The starting design was a 66-residue minibinder that lay against its target, a DUF3574 domain-containing protein from Gammaproteobacteria, using a helix and a strand. All structures and binding outcomes here were predicted by a model, and none was measured in an experiment.

Target sequence: MKPAPSWLRPLSTSLLLLSAAACTVPQQASLSTASSQLQGDAAHPDRTHNWVRTELYFGTGLADEPGQGISEAQWRAFLDREVSPRFPDGLSVFELYGQWRGKGEQQIERLRSKQIVLLYPDLPQQRADIDAIRAAWKQMTGDQSVLRVTQPADVSF

Starting design: GPSRQQQRLLATAAQVLAEDDGPDAPVRVLHDGEWYDLDLRTVELTPTGRPVDVFENPDVIRIDLF

Predicted starting complex, target first:
Amino acid sequence: MKPAPSWLRPLSTSLLLLSAAACTVPQQASLSTASSQLQGDAAHPDRTHNWVRTELYFGTGLADEPGQGISEAQWRAFLDREVSPRFPDGLSVFELYGQWRGKGEQQIERLRSKQIVLLYPDLPQQRADIDAIRAAWKQMTGDQSVLRVTQPADVSF
Amino acid sequence: GPSRQQQRLLATAAQVLAEDDGPDAPVRVLHDGEWYDLDLRTVELTPTGRPVDVFENPDVIRIDLF
């Protein structure tokens, strides 16, 4: 009459939030940066000449204003629509939480941001692709800027 | 000068760049056609007046606020 005990196994495992709490963004950010250096084209080492590492920073809201800013669904849709098609070899994505107090201010602001990290040859097409990603974000959100940090990359495969 | 949204982005990037005692290299910011030095601790911009090419200056970190 009653269902077999085989259904009890899902209940036993259901409690474990086990691993979900372990991963934090800061640890993942460090490891992702190292692993992104391995995603390039190993068959053509001379293609890494004049490569750059670019970080793009996207403000997604203030932590103290819940319900404001960019949702995770909007963020994923943006990545799928604007970033992945332009950089199909992949990218690293990080979630950042920061605190900052402006000069002459007493209150601390708690900031939510997304960062992406891209490795690519510094060529006109890739520069245009970066500009297009930044423009699309500004058009979607009304933000004034997408901050870019760029450095030479010594990428060896 | 930078808007408040731009200042928030600079502060976030400065915190990331300052991790692990920060870079030994200067950090330069392009904003409204002008170049600045960025102080990673105070998030203050000081005019420098000169463009930075990352490959001619490999020890310089370049930021812009497009």
């Amino acid at each position: 009459m009653k269902p077999a005990p085989s259904w009890l196994r899902p209940l036993s495992t259901s409690l474990l939030l086990l691993s979900a709490a372990a991963c934090t963004v800061p640890q993942q950010a460090s490891l992702s940066t190292a692993s992104s250096q391995l995603q390039g084209d190993a068959a053509h080492p001379d293609r890494t000449h004049n490569w750059v590492r670019t970080e793009l920073y996207f403000g997604t809201g203030l932590a103290d204003e819940p319900g404001q800013g960019i949702s995770e669904a909007q963020w994923r849709a943006f990545l799928d629509r604007e970033v992945s098609p332009r950089f199909p070899d992949g990218l690293s994505v990080f979630e950042l939480y920061g605190q900052w107090r402006g000069k002459g201010e007493q209150q601390i602001e708690r900031l939510r941001s997304k960062q992406i990290v891209l490795l690519y040859p510094d060529l006109p097409q890739q520069r245009a692709d970066i500009d297009a990603i930044r423009a699309a974000w500004k058009q979607m959100t009304g933000d004034q800027s997408v901050l870019r940090v760029t450095q030479p990359a010594d990428v060896s495969f | 000068g930078p808007s408040r949204q731009q200042q928030r982005l600079l502060a976030t990037a400065a915190q990331v760049l300052a991790e692990d005692d920060g870079p030994d290299a200067p950090v330069r910011v392009l904003h409204d056609g002008e170049w600045y030095d960025l102080d990673l601790r105070t998030v203050e911009l000081t005019p420098t007046g000169r463009p930075v090419d990352v490959f001619e200056n490999p020890d310089v970190i370049r930021i812009d606020l497009f």

The binder's first helix ran across the target's sheet, over Tyr57, Trp100 and Leu147. Its last strand paired with the target's backbone from Val146 to Thr150, and the preceding loop met target Pro152. Each mutant changed one binder residue and was compared with the parent sequence, the best design up to that point.

## T12Y

Thr12, in the binder's first helix, rested against target Tyr57. Replacing it with tyrosine was predicted to be strongly deleterious. The ring kept that contact and reached target Leu96, Tyr97, Gly98 and Trp100, but binder Ser3 and Gln15 lost their hydrogen bonds to the target. The added bulk probably shifted the helix.

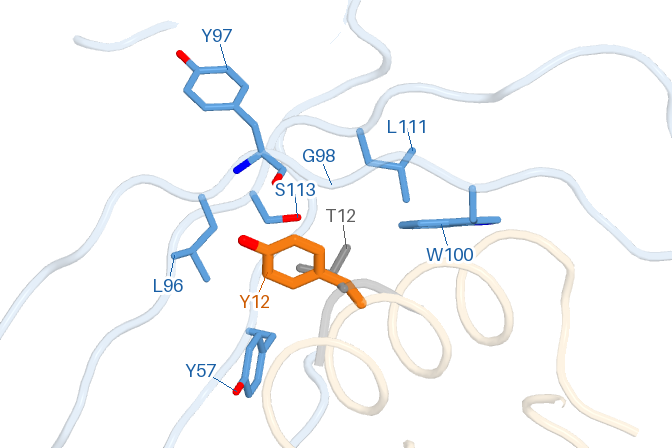
T12Y, with the old side chain in gray, the new one in orange, and target residues including Tyr57, Leu96 and Trp100 in blue. Dashes in these pictures mark polar contacts in a single prediction; the discussion ignores those that don't recur across predictions.

## F55E

The binder's loop residue Phe55 touched target Asn50, Val52, Asp122 and Pro152. With glutamate there, the modelled interaction stayed about the same. The new side chain found no lasting partner, which suggests that the ring had contributed less than its contacts implied.

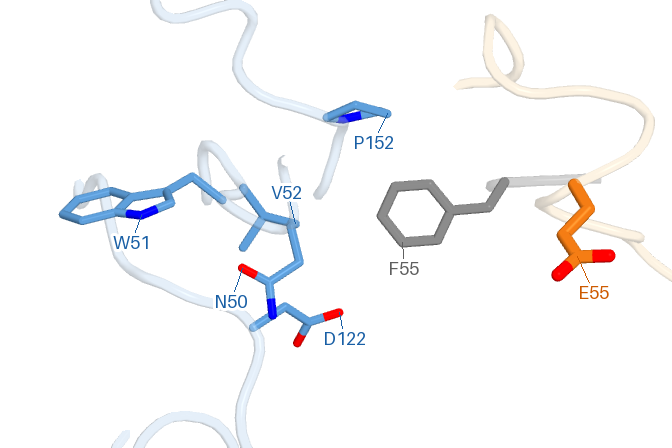
F55E beside target Asn50, Val52, Asp122 and Pro152.

## A13R

Ala13 pointed from the binder's helix toward target Tyr57 and Leu147. The arginine mutant was expected to be a much weaker binder. It formed a salt bridge with target Glu55 and a hydrogen bond to Tyr57, while binder Thr12 came away from that tyrosine. The polar gains apparently could not pay for crowding a methyl-sized space.

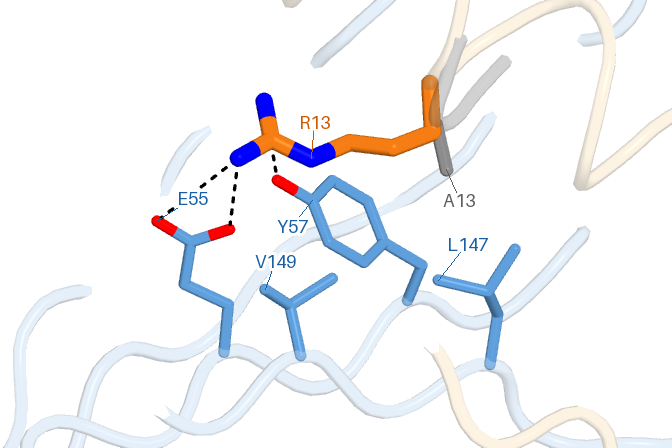
A13R with target Glu55, Tyr57 and Leu147.

## L9V

Binder Leu9 sat among target Tyr57, Ser145 and Leu147. Shortening it to valine made the modelled interaction far weaker. Valine no longer reached Ser145, and binder Arg8 lost touch with target Leu111. A shorter side chain that branches near the backbone likely filled the space poorly and suited the helix less.

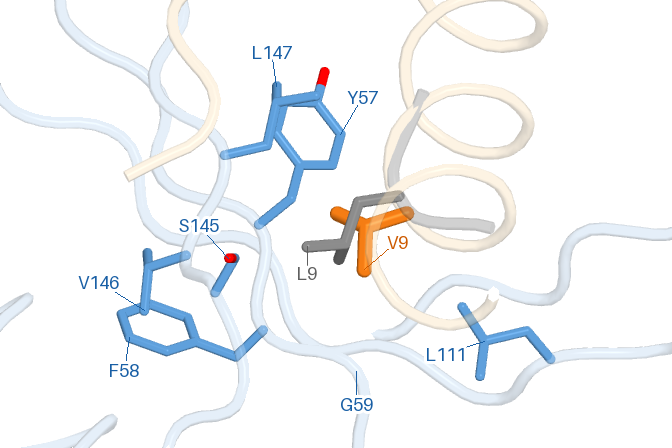
L9V among target Tyr57, Ser145 and Leu147.

## V16F

Farther along the helix, binder Val16 leaned on target Leu96. Phenylalanine here was predicted to be deleterious. The ring retained Leu96 and also met target Gln115, with nothing lost elsewhere, so the contacts did not explain the decline.

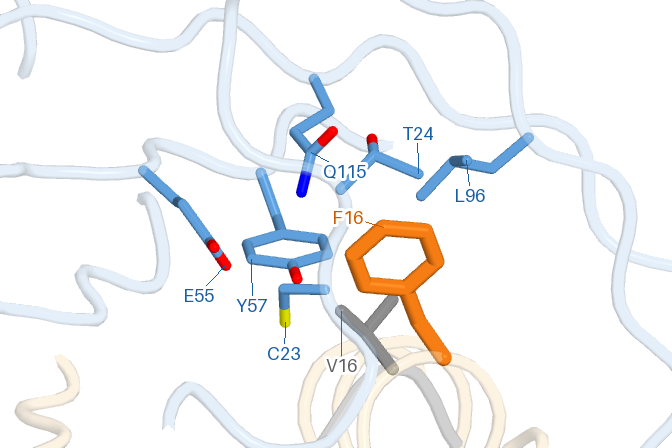
V16F near target Tyr57, Leu96 and Gln115.

## Q5V

Early in the helix, binder Gln5 touched target Asp143 and hydrogen-bonded to the backbone of Ser145. A change to valine was predicted to be neutral. Valine only grazed target Gln144, and binder Arg4 lost its salt bridge to target Glu105. These polar contacts seemed dispensable, perhaps because water could replace them.

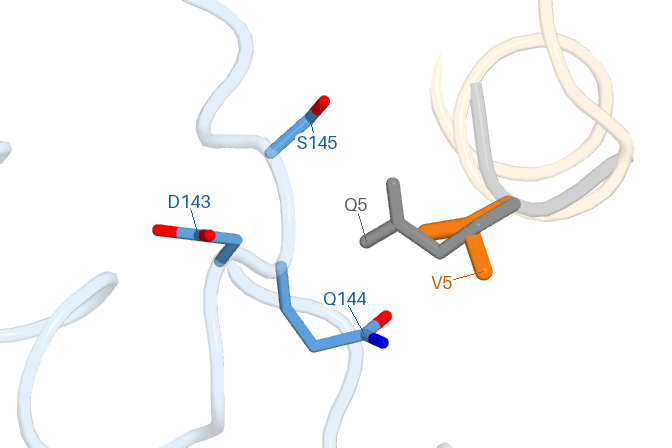
Q5V alongside target Asp143, Gln144 and Ser145.

## V16Y

Binder Val16, the neighbour of target Leu96, next became tyrosine. The modelled interaction was essentially unchanged. Tyrosine still lay against Leu96, and binder Thr12 gained a contact with target Gly98. Since this ring was tolerated, size alone could not account for the phenylalanine result.

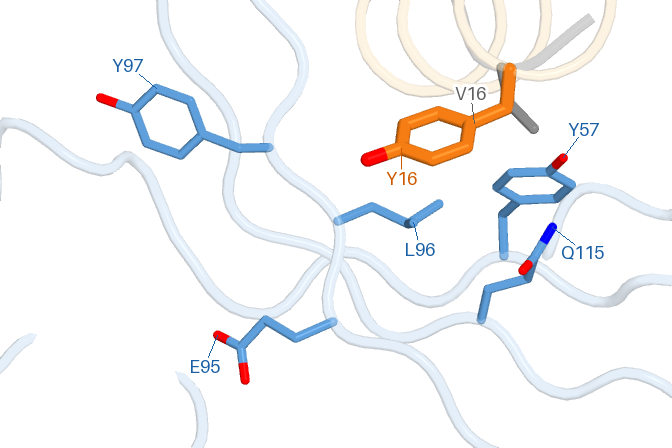
V16Y with target Tyr57, Leu96 and Gln115.

## A13I

Isoleucine replaced binder Ala13, whose methyl group faced target Tyr57 and Leu147. The modelled interaction became much weaker. Both contacts survived, but binder Leu9 pulled away from target Ser145. With a charged and a hydrophobic replacement both faring badly, limited room was the likeliest cause.

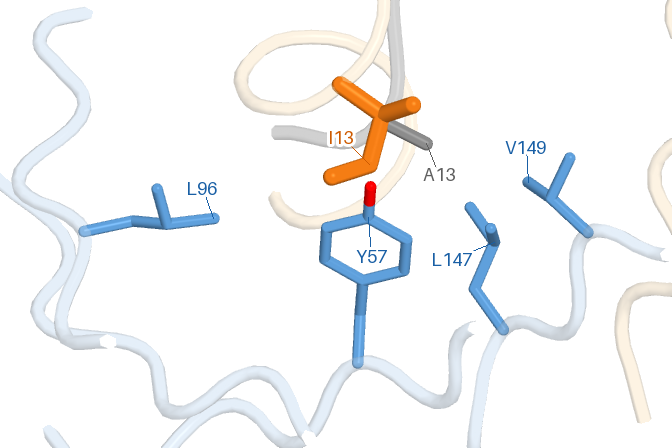
A13I facing target Tyr57, Leu147 and Val149.

## T12W

This mutant put tryptophan in place of binder Thr12, next to target Tyr57. It was expected to be a far weaker binder. The indole met target Leu96 and Gly98 instead of Tyr57, and binder Gln5 and Gln7 lost contacts. As with tyrosine, a large ring seemed to keep the helix from settling onto the sheet.

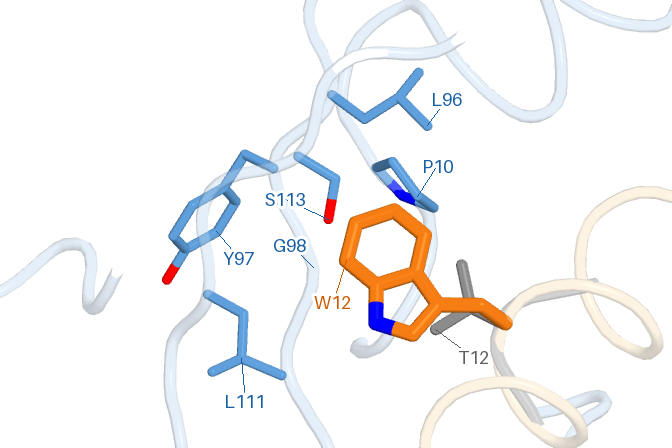
T12W, with the old binder laid onto the new pose, near target Leu96, Tyr97 and Gly98.

## L65I

In the binder's last strand, Leu65 touched target Leu147 and made a backbone hydrogen bond to Ser145. Swapping it for isoleucine was predicted to be neutral. The hydrogen bond disappeared while the Leu147 contact remained, suggesting that a similarly sized hydrophobic side chain was enough.

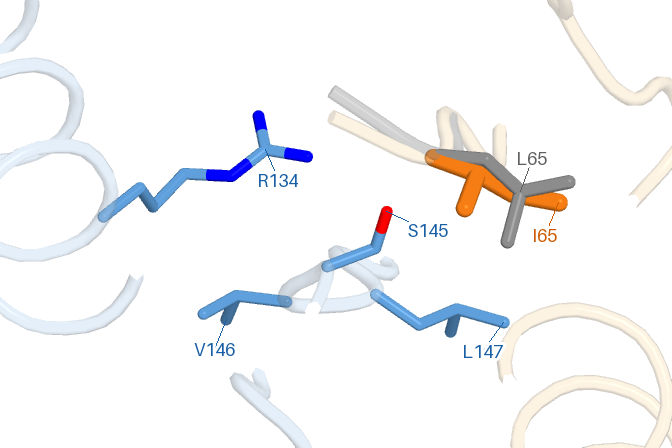
L65I beside target Ser145, Val146 and Leu147.

## V54I

Val54, in the binder's loop, contacted only target Pro152. Extending it to isoleucine was predicted to be strongly beneficial. The side chain now lay along target Thr150, Gln151 and Pro152, and binder Gln5 gained a hydrogen bond to the backbone of target Gln144. One extra carbon probably filled a gap without displacing anything. V54I was carried into the parent sequence.

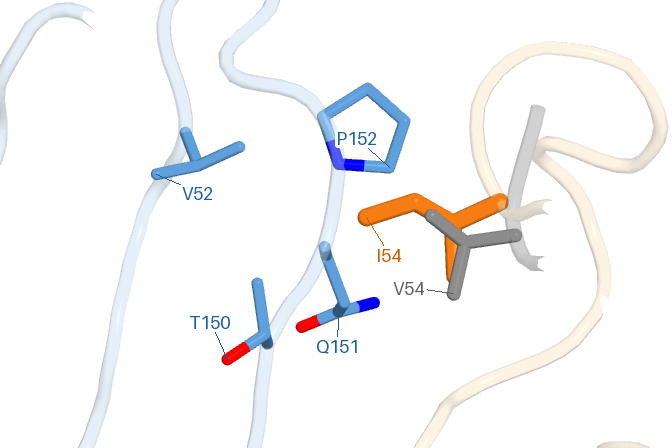
V54I with target Thr150, Gln151 and Pro152.

## A11F

On the V54I background, binder Ala11, which bordered target Trp100, became phenylalanine. The mutant was expected to bind about as well as the parent sequence. Its ring met Trp100 while binder Gln7 lost touch with that residue, so one contact may simply have replaced another.

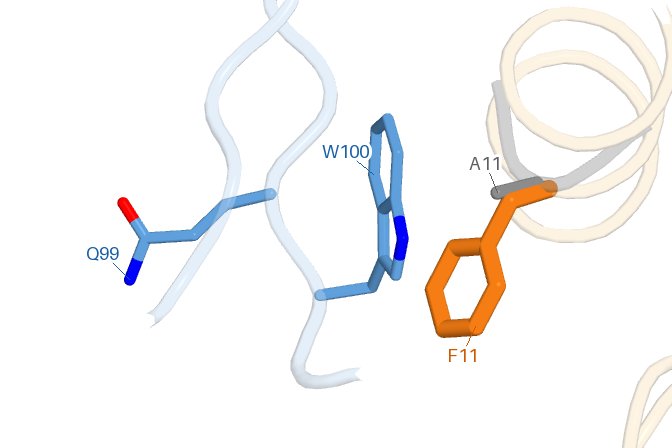
A11F next to target Gln99 and Trp100.

## R8N

Arg8 of the binder's helix lay against target Trp100 and Leu111 and formed a salt bridge with Glu109. Asparagine left the modelled interaction much as it was. It gave up the salt bridge but kept the other two partners and hydrogen-bonded to Trp100, which may have made up the difference.

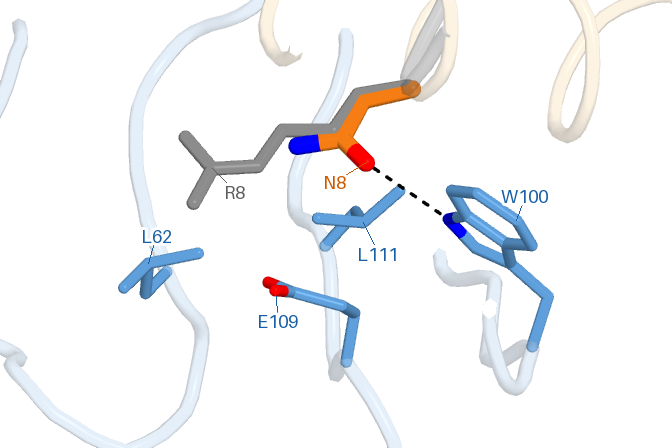
R8N among target Trp100, Glu109 and Leu111.

## D20R

Asp20, late in the binder's helix, had no consistent partner on the target. Reversing its charge with arginine made the modelled interaction stronger. Arg20 formed a salt bridge with target Glu55 and a hydrogen bond to Gln151, apparently outweighing repulsion from nearby target Arg53. Arginine at position 13 had also reached Glu55, but here it probably had room to do so. D20R joined V54I in the parent sequence.

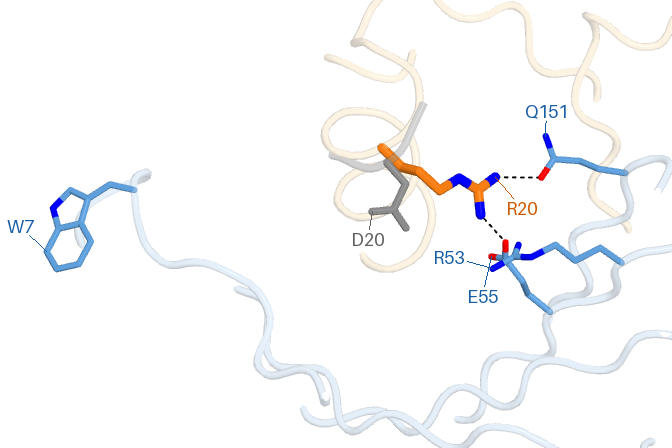
D20R with target Arg53, Glu55 and Gln151.

## F66D

The binder's last residue, Phe66, now nestled among target Leu56, Ile130, Arg134, Val146 and Arg148, and paired with the Val146 backbone. Mutation to aspartate was predicted to be neutral. Its only contact was a backbone hydrogen bond to Arg134. Binder Asp64 and Leu65 regained backbone hydrogen bonds to the target, possibly offsetting the missing ring.

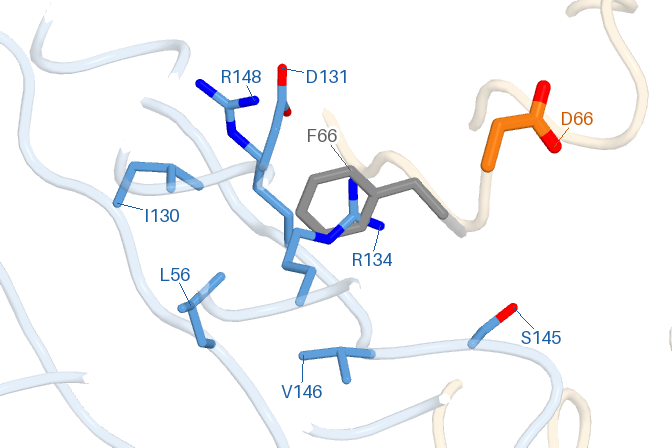
F66D near target Leu56, Ile130, Arg134 and Val146.

## L65R

Binder Leu65, now resting on target Ser145 and Leu147, was changed to arginine. The result was expected to be a much weaker binder. Arginine left both partners for target Arg134, touching it and making a backbone hydrogen bond. Unlike isoleucine, it removed hydrophobic cover from Leu147 and brought in a positive charge, either of which could have been costly.

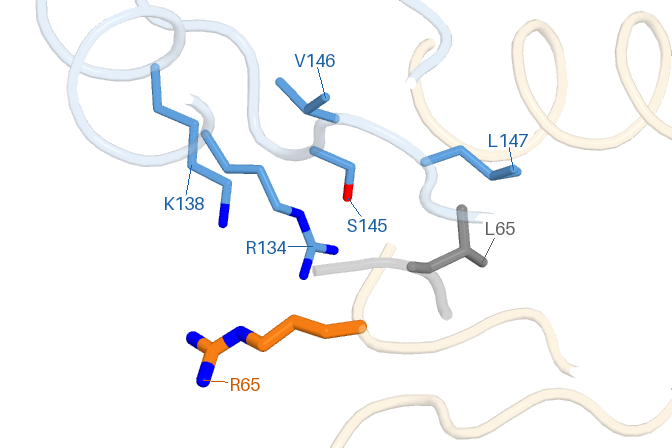
L65R with target Arg134, Ser145 and Leu147.

## I63Y

Ile63, on the same face of the binder's strand, covered target Leu147 and Val149. Tyrosine was predicted to be highly deleterious. It kept both partners, but binder Leu9, Leu10 and Thr12 lost contact with target Phe58, Leu147 and Tyr57, respectively. The larger ring may have wedged the neighbouring helix away.

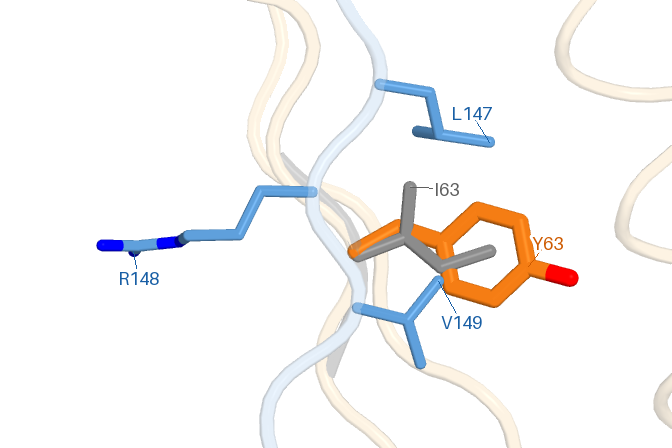
I63Y beside target Leu147, Arg148 and Val149.

## Q5G

Binder Gln5 touched target Asp143 and by now hydrogen-bonded to the backbones of Gln144 and Ser145. With glycine in its place, the modelled interaction got weaker. Glycine made no persistent contact, and binder Gln7 and Leu9 lost some packing. Valine had been tolerated in the starting design with hardly any contact, so a more flexible helix was a likelier cause than the missing hydrogen bonds.

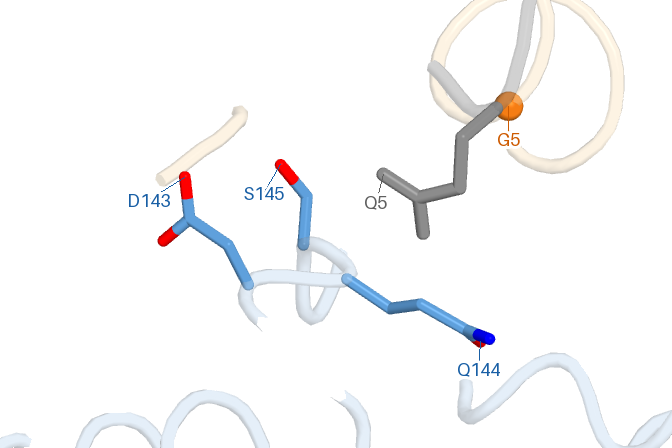
Q5G alongside target Asp143, Gln144 and Ser145.

## What the predictions favored

The best design carried V54I and D20R. It was expected to be a much stronger binder than the starting design, and its interface was predicted with confidence.

Final design: GPSRQQQRLLATAAQVLAERDGPDAPVRVLHDGEWYDLDLRTVELTPTGRPVDIFENPDVIRIDLF

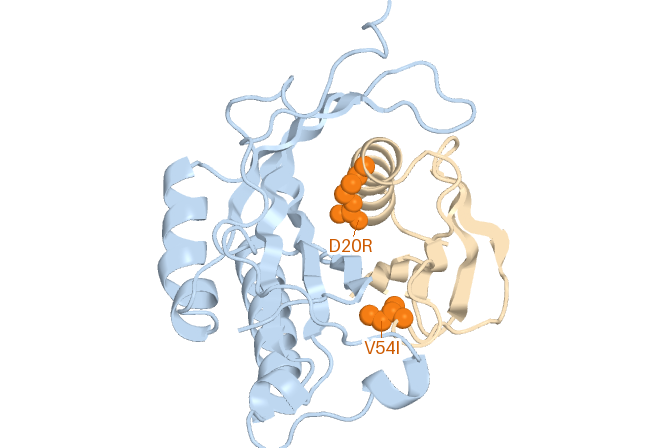
The final complex, with the target in pale blue, the binder in pale orange, and the V54I and D20R side chains as orange spheres.

The predictions favored a helix seated closely over target Tyr57 and Leu147, with leucine at binder position 9 and small residues at 12 and 13. Beside it, they favored a paired strand with aliphatic side chains covering target Leu147 and Val149: isoleucine at 63, and leucine or isoleucine at 65. The gains came at the edges of this core, from isoleucine at 54 against target Thr150 to Pro152 and arginine at 20 reaching target Glu55 and Gln151.

Binder positions 8, 11, 55 and 66 each tolerated the one replacement tried, while 5 accepted valine and 16 accepted tyrosine. The changes to avoid, according to the predictions, were added bulk at 12, 13 or 63, valine at 9, arginine at 65, phenylalanine at 16 and glycine at 5. On this target, new contacts appeared to pay off only when they left the close fit of the helix and strand intact.